# Fitting a nanobody to a HigA antidote protein

A tyrosine on one of the target's helices marks this site, alongside a phenylalanine, a histidine and several glutamates. The target is a HigA-family addiction module antidote protein from an unclassified Novosphingobium, and the binder is a nanobody.

Target: MPVSGRRREPMIEPEISLALHPGDWFRTAIVEPYGVDLIELAHHLGFTREHLTALLHGVRPLDHVSAVRLEEAFGVSSEWLLRMQESFDLAQAGQRG

Starting nanobody: QVQLVESGGGLVQAGDSLTLSCAASGRTSSLRLMGWFRQHPGKEREFVASINLRIGLTYYADSVKGRFTISRDDVKNMVYLQMNSLKPEDTAVYYCAAARVGIDAGSPSAYDYWGQGTQVTVSS

Structure prediction before any mutation:
């Protein structure tokens, strides 16, 4: 999902093959384009480095506390991020069934 | 509503240093980014540097890395651009910009508020 030119919330509706983990979106939208230091980012967001890395690679779900921390830091809607997590979870459940 | 006022521009010689300042006023608590763009004569605005106002992350264009430093004073709602080792190629109008959403920091379209600009001229 492209992030270039977007400000707060992507308008692209995902297909099941395009269901995106919110951590993966955040990694590609904020971390990778600007070479953000993960140790510094984890410190400022109140995460351990392990927790942040797992989140950014979609290994762990984005929970409510984490979504609020991202909104406070970056102004991205925590509700939108949580809905993205929900869509990802539904897509993963459909693949198992 | 946010107002941005730049200051500190001027004429300097190559190799000199200069500090630009940007004062933000109004509803500044909504801001996530403040930064600087510059416009060379006859060209589009280009990204220089920005800082995330909540967590302190900084972003720099490759052309200024190592020479320019962005910093902030949260009490005064000020952002500063320290420009060292200035080159004639740094001659431009420098614009302060601010954004409510802290993504895509290098794109002018990410920024909601802009100052009027301050001229920096670097003579050889």
């Amino acid at each position: 999902m492209p992030v270039s030119g977007r400000r707060r919330e992507p308008m692209i509706e995902p297909e099941i093959s395009l269901a995106l983990h919110p951590g993966d979106w955040f990694r590609t939208a904020i971390v990778e384009p600007y070479g953000v230091d993960l140790i510094e980012l984890a410190h400022h967001l109140g995460f351990t480095r392990e927790h942040l890395t797992a989140l950014l690679h979609g290994v762990r779900p984005l929970d409510h506390v984490s979504a609020v921390r991202l909104e406070e830091a970056f102004g991205v809607s925590s509700e939108w991020l949580l809905r993205m997590q929900e869509s990802f979870d539904l897509a993963q459940a459909g693949q198992r069934g | 509503q946010v107002q941005l006022v730049e200051s500190g521009g001027g004429l300097v010689q190559a190799g000199d240093s200069l500090t630009l300042s940007c004062a933000a006023s109004g509803r500044t608590s909504s801001l996530r980014l403040m930064g600087w763009f510059r416009q060379h004569p006859g060209k589009e605005r280009e990204f220089v540097a920005s800082i995330n106002l909540r967590i302190g992350l900084t972003y720099y264009a490759d052309s200024v890395k190592g020479r320019f430093t962005i910093s902030r004073d949260d009490v005064k709602n000020m952002v500063y651009l320290q420009m060292n080792s200035l080159k004639p190629e740094d001659t431009a109008v420098y614009y302060c910009a601010a954004a409510r959403v802290g993504i895509d920091a290098g794109s002018p379209s990410a920024y909601d508020y802009w100052g009027q600009g301050t001229q920096v001229t670097v003579s050889s």

Every structure and change in binding here is computed, not measured. Numbering is sequential along each chain, not by an antibody scheme. Substituted residues belong to the binder, and the residues they touch belong to the target. Each mutant is built on the running best and compared with it.

## CDR3 and the target's Tyr34

Problem: Asn52 in CDR2 hydrogen-bonds to Ala73's backbone, and Asp104 in CDR3 to Tyr34. Do Asn52Asp and Asp104Asn push affinity up or down?

Solution: Far down, by prediction, with no reliable pose. Aspartate may lack a hydrogen-bond donor needed at 52, though either substitution could be responsible.

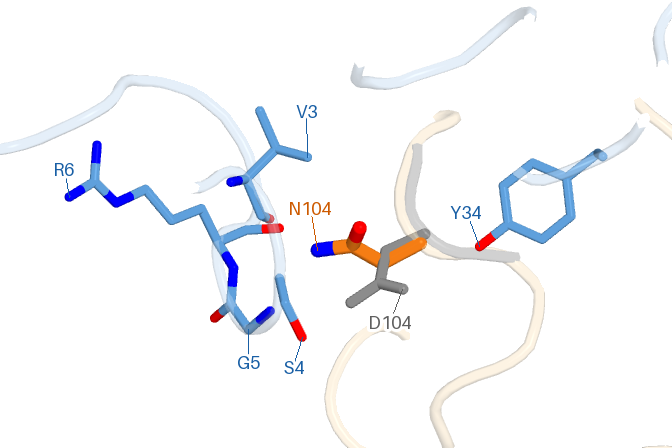
Asp104Asn near Tyr34 and Arg6, with the old side chain gray, the new one orange and target residues blue. Here and below, any dashes link polar atoms that lie close in one sampled model; some don't hold up in repeat predictions, and the text doesn't count them.

Problem: Gly106's backbone hydrogen-bonds to Tyr34, while Tyr111 has no lasting contact. After Gly106Val and Tyr111Ser, does the binder attach better?

Solution: No, it is predicted to attach less well. Val106 rests against Tyr34 without the hydrogen bond, perhaps a poor trade.

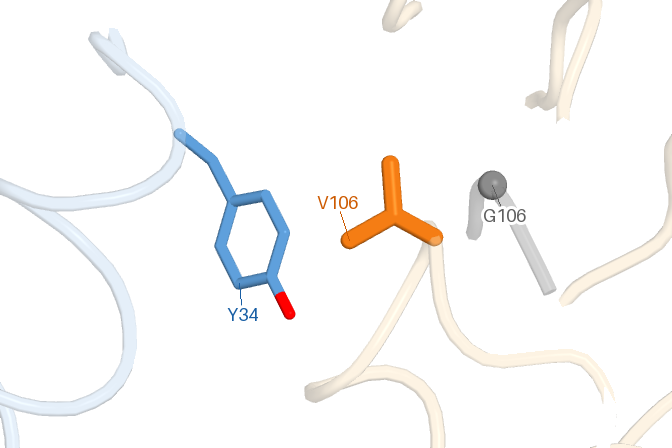
Gly106Val beside Tyr34.

Problem: Asp104 bonds to Tyr34, and Ser109 grazes Gly5. Any binding benefit from Asp104Ile with Ser109Gln?

Solution: None, the pair is a predicted liability. Ile104 bonds to Tyr34 through its backbone, but the pose moves and Ala105 loses its hold on that tyrosine, a possible cost.

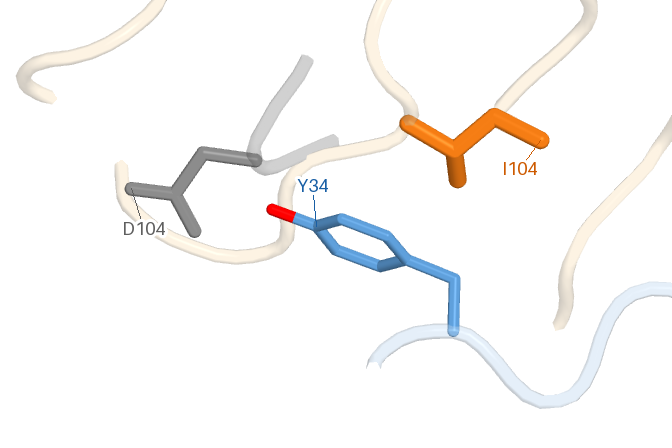
Asp104Ile beside Tyr34.

Problem: Val101 lies against Arg8, and Asp104 bonds to Tyr34. Before we order Val101Met with Asp104Pro, do they hurt binding?

Solution: No, they are predicted to help, and this becomes the running best. In a shifted pose, Met101 meets Met11 and Gly75, while Pro104 packs against Tyr34 and bonds to it through the backbone. Ala105 lets go, but Ile103 gains Tyr34 and Phe74. Proline may stiffen the loop in a useful shape.

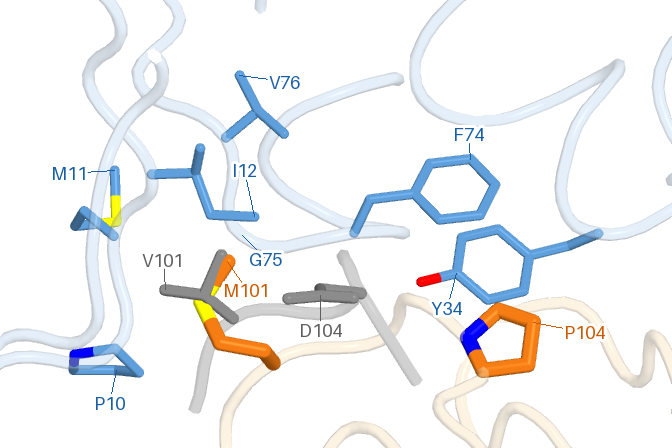
Val101Met and Asp104Pro with Met11, Tyr34 and Gly75.

## CDR2 and CDR3 along the helices

Problem: Arg54 bonds to Glu72's backbone and touches Ala73. Ile55 nestles against His44, Ala73 and Phe74, its backbone bonding to His44. Which way do Arg54Trp and Ile55Met move affinity?

Solution: Sharply down in the prediction, and no dependable pose emerges. Losing both arginine's bond and isoleucine's branched shape may unseat CDR2.

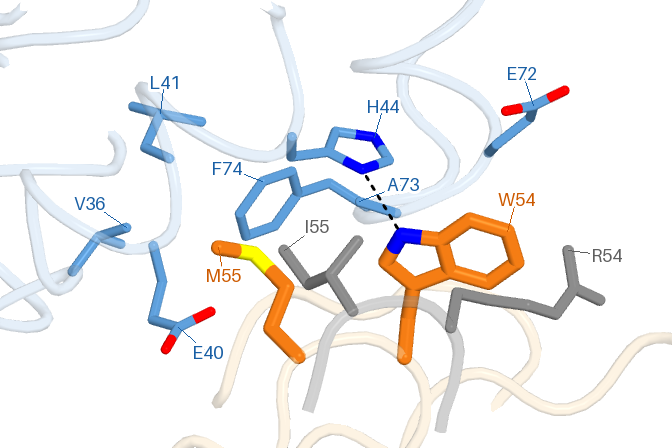
Arg54Trp and Ile55Met near His44, Glu72, Ala73 and Phe74.

Problem: Leu57 in CDR2 leans on Glu40, and Ala105 brushes Tyr34. Does the binder hold better after Leu57Tyr and Ala105Ser?

Solution: No, its predicted hold is much weaker. Tyr57 reaches Tyr34, Val36, Leu41 and His44 and bonds to Leu41's backbone, while Ser105 makes no steady contact. The accompanying shift pulls Ile55 off Ala73 and Ile103 off Tyr34 and Phe74, which may outweigh the gains.

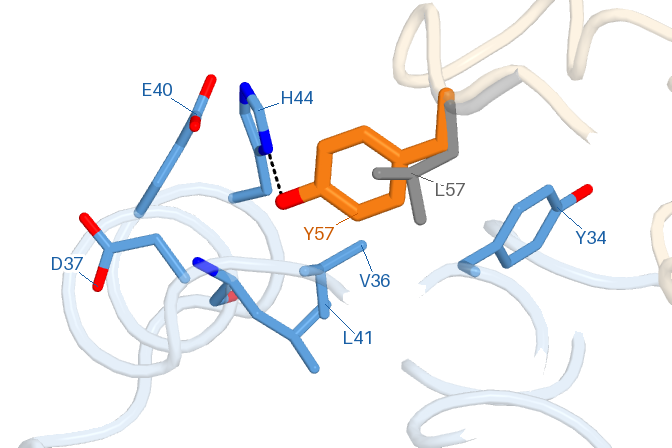
Leu57Tyr among Tyr34, Val36, Leu41 and His44.

Problem: Gly102 forms a backbone-to-backbone hydrogen bond with Phe74, and Ile103 touches Ile30, Tyr34 and Phe74. Is there any benefit from Gly102Pro with Ile103Thr?

Solution: None, they are a large predicted liability, leaving no trustworthy pose. Proline has no backbone NH to donate, and threonine offers less nonpolar surface. Either could matter.

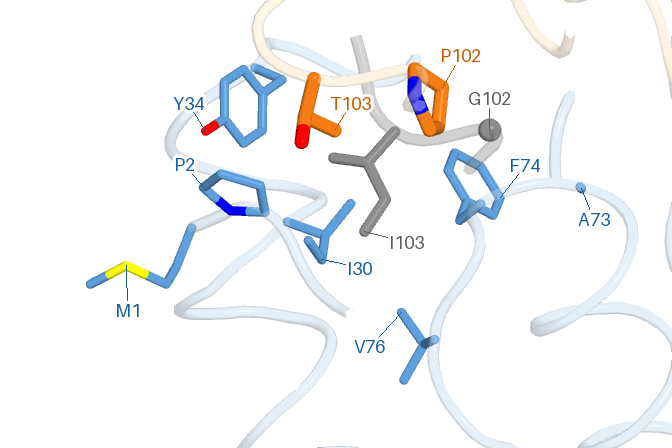
Gly102Pro and Ile103Thr near Ile30, Tyr34 and Phe74.

Problem: Ile103 sits on that same patch, while Asp112 has no steady partner. Would Ile103Arg with Asp112Glu hurt binding?

Solution: Yes, predicted binding suffers. Arg103 keeps Ile30 and Tyr34 but misses Phe74, and Leu57 leaves Glu40. A charge probably suits this greasy patch poorly.

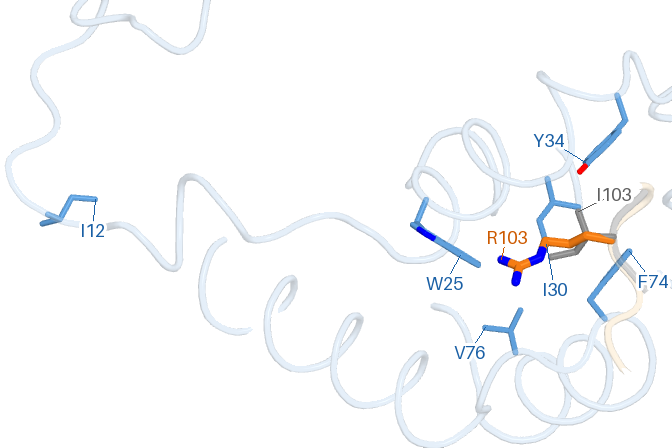
Ile103Arg with Ile30, Tyr34 and Phe74.

Problem: Ile55 rests on His44, Ala73 and Phe74, and Ser109 skims Arg6. Do Ile55Asp and Ser109Trp raise or lower affinity?

Solution: They lower predicted affinity greatly, and the pose becomes uncertain. Burying a carboxylate in isoleucine's largely nonpolar niche is a plausible cause.

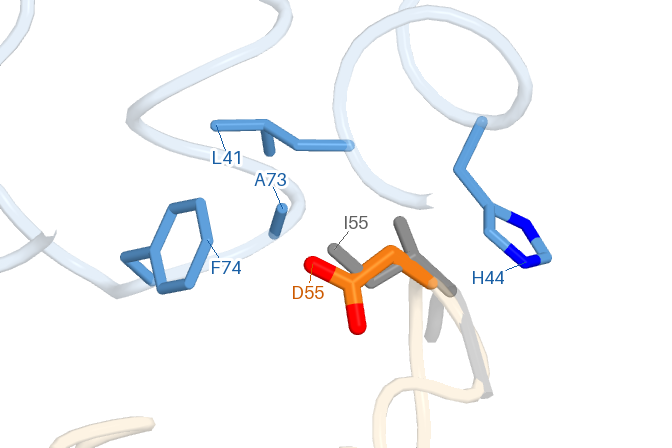
Ile55Asp near His44, Ala73 and Phe74.

Problem: Asn52 bonds to Ala73's backbone, and Pro104 holds Tyr34. Is attachment better after Asn52Tyr and Pro104Leu?

Solution: No, it is predicted to be far poorer. Tyr52 lies against Tyr34 and Phe74, and Leu104 only grazes Ala29. As the binder shifts, its Asn52, Arg32 and Arg54 positions lose their bonds to the target backbone at Ala73, Glu71 and Glu72, respectively. The bulky ring may pry them apart.

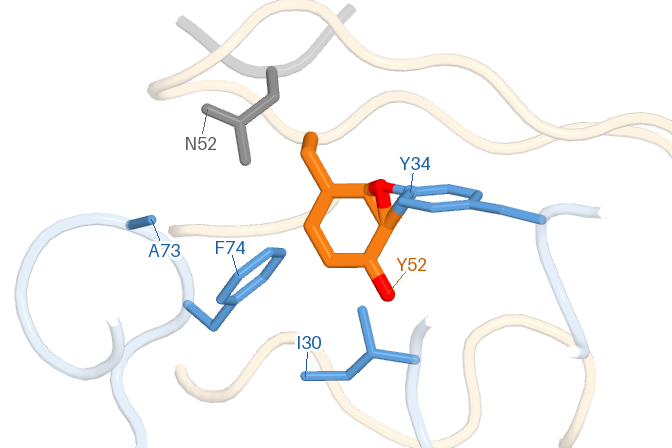
Asn52Tyr with Tyr34, Ala73 and Phe74.

Problem: Arg100 has no stable contact, and Pro104 sits against Tyr34. Anything to gain from Arg100Trp with Pro104Asp?

Solution: No, a loss is predicted. Trp100 finds no partner. Asp104 still bonds to and touches Tyr34, but the pose changes and Ile103 leaves Tyr34 and Phe74, consistent with proline shaping the loop.

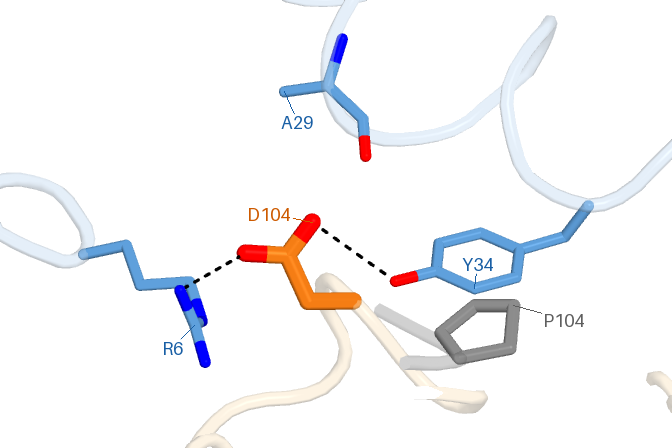
Pro104Asp with Ala29 and Tyr34.

Problem: Arg54 bonds to Glu72's backbone, and Ala105 hardly reaches Tyr34. Before ordering Arg54Tyr with Ala105Ile, should we expect harm?

Solution: Yes, predicted binding suffers badly. Tyr54 touches Glu72 and Ala73 without the bond, and Ile105 still only brushes Tyr34. Ile55 loses Ala73, and Ile103 loses Phe74. An aromatic ring seems a poor replacement for arginine's donors.

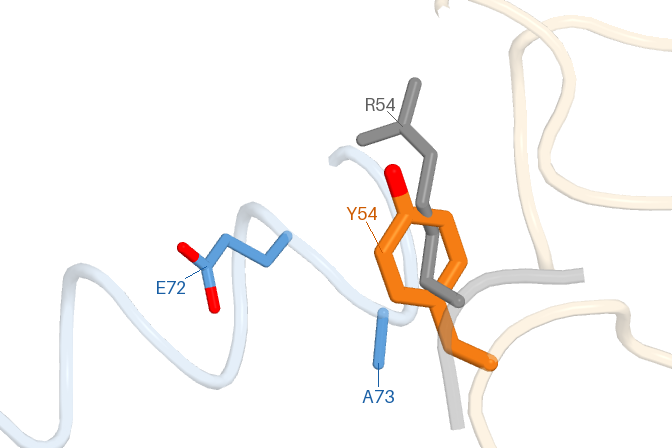
Arg54Tyr beside Glu72 and Ala73.

## Around the target's Ile30, Tyr34 and Phe74

Problem: Leu57 touches Glu40, and Gly102 bonds to Phe74's backbone. Do Leu57Phe and Gly102Val send affinity up or down?

Solution: Up, by prediction, giving a new running best. Phe57 settles on Val36. Val102 keeps the backbone bond and packs against Ile30, Tyr34 and Phe74, apparently taking over from Ile103 as the pose shifts. Pro104 stops packing against Tyr34, while Ala105 gains Pro33 and Tyr34.

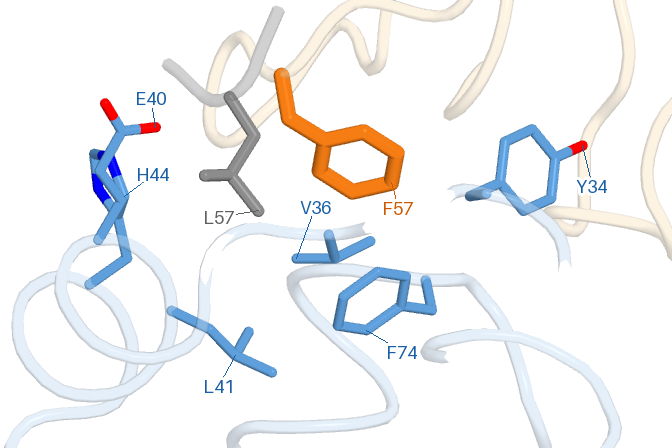
Leu57Phe near Val36, Glu40 and Leu41.

Problem: Tyr59 in CDR2 bonds to Pro33's backbone and touches Tyr34, while Ile103 now only skims Ile30 and Tyr34. Does the binder attach better with Tyr59Gln and Ile103Gly?

Solution: No, about as before in the prediction, so neither is kept. Gln59 bonds to Tyr34's backbone, and Gly103 grazes Tyr34. With Val102 on the patch, the side chain at 103 seems dispensable.

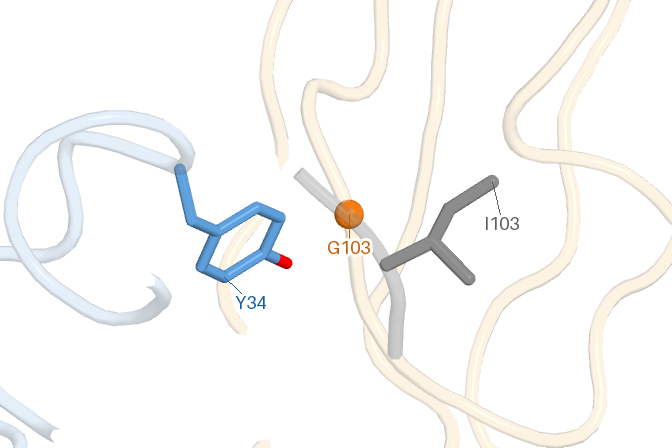
Ile103Gly beside Tyr34.

Problem: Ser50 in CDR2 lightly touches Tyr34, and Asn52 bonds to Ala73's backbone. Any benefit from Ser50Thr with Asn52Glu?

Solution: None, the predicted penalty is large, with no credible pose. Like aspartate, glutamate cannot donate a side-chain hydrogen bond to a backbone carbonyl, which may explain it.

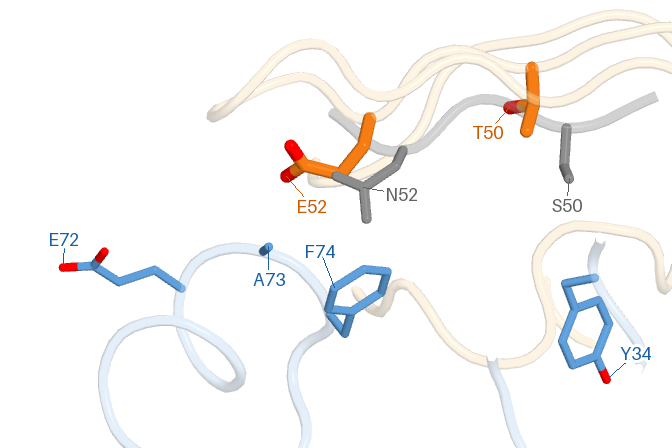
Ser50Thr and Asn52Glu near Tyr34, Ala73 and Phe74.

Problem: Tyr59 bonds to Pro33's backbone, and Val102 fits against Ile30, Tyr34 and Phe74. Do Tyr59Phe and Val102Ile hurt binding?

Solution: Yes, severely by prediction, and no pose is convincing. Isoleucine may overfill valine's space, or position 59 may need a hydrogen-bonding group, which tyrosine and glutamine both supply.

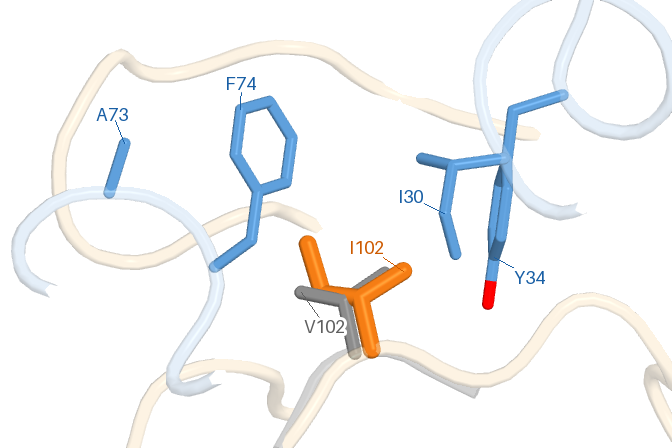
Val102Ile among Ile30, Tyr34 and Phe74.

Problem: Met101 now lies on Gly75 and Val76, and Ala105 on Pro33 and Tyr34. Which way do Met101Val and Ala105Pro take affinity?

Solution: Up, in the prediction, and this mutant becomes the running best. Both positions keep their partners, so contacts do not explain the gain. A stiffer loop might.

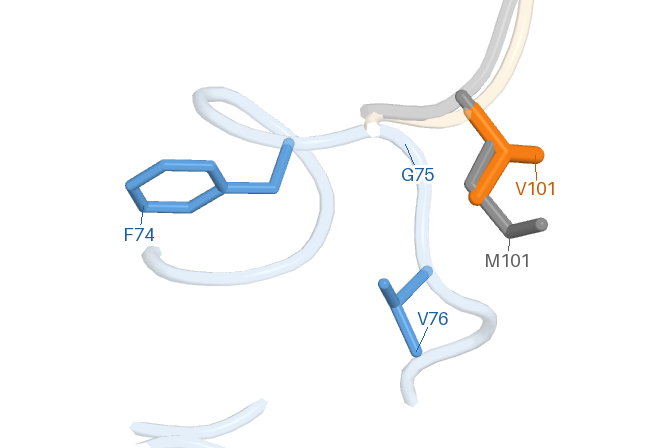
Met101Val with Gly75 and Val76.

Problem: Val102 touches Ile30, Tyr34 and Phe74, and Pro105 touches Pro33 and Tyr34. After Val102Gly and Pro105Ala, is attachment better?

Solution: No, it is predicted to be much worse. Gly102 makes backbone bonds to Phe74 and Tyr34 but loses the packing, and Ala105 loses steady contact. The binder's Arg32 and Ile55 also lose their bonds to Glu71 and His44, suggesting that this part of CDR3 steadies the wider interface.

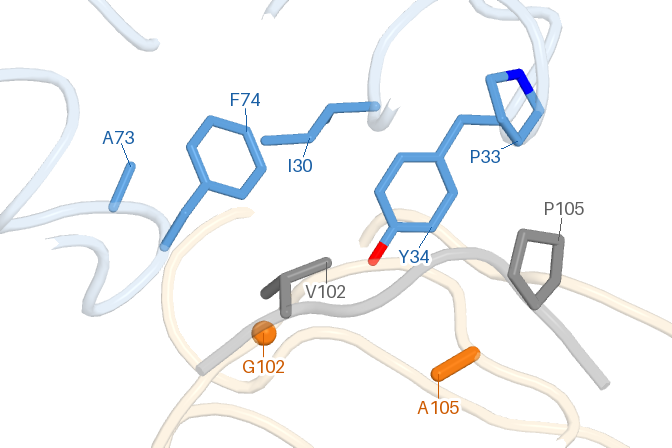
Val102Gly and Pro105Ala with Ile30, Pro33, Tyr34 and Phe74.

## What the target wants

The best design overall carries Leu57Phe, Gly102Val, Asp104Pro and Ala105Pro, with position 101 back at valine. It has a confidently modelled interface and is predicted to bind far better than the start.

Best design: QVQLVESGGGLVQAGDSLTLSCAASGRTSSLRLMGWFRQHPGKEREFVASINLRIGFTYYADSVKGRFTISRDDVKNMVYLQMNSLKPEDTAVYYCAAARVVIPPGSPSAYDYWGQGTQVTVSS

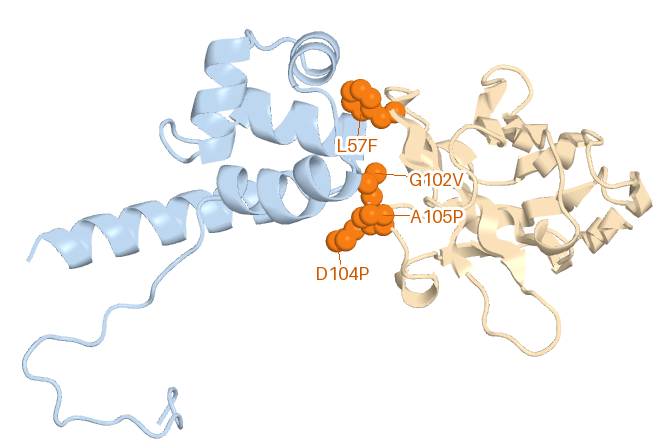
The final complex, with the target pale blue, the binder pale orange and side chains that differ from the start as orange spheres.

The predictions favor hydrogen-bond donors facing the target backbone from Glu71 to Ala73, supplied by the binder's Arg32 in CDR1 and Asn52 and Arg54 in CDR2. Nonpolar residues flank them: Ile55 against His44, Ala73 and Phe74, and Phe57 against Val36, Glu40 and Leu41. Position 59 seems to want a hydrogen-bonding side chain near Tyr34.

In CDR3, they favor compact nonpolar residues: Val101 on Gly75 and Val76, Val102 against Ile30, Tyr34 and Phe74 with its backbone bond intact, and prolines at 104 and 105, the latter against Pro33 and Tyr34.

They disfavor acids or tyrosine at 52, aromatics at 54, aspartate at 55, tyrosine at 57, arginine at 103, and anything tried at 102 other than valine. Because substitutions come in pairs, each of these preferences is an inference.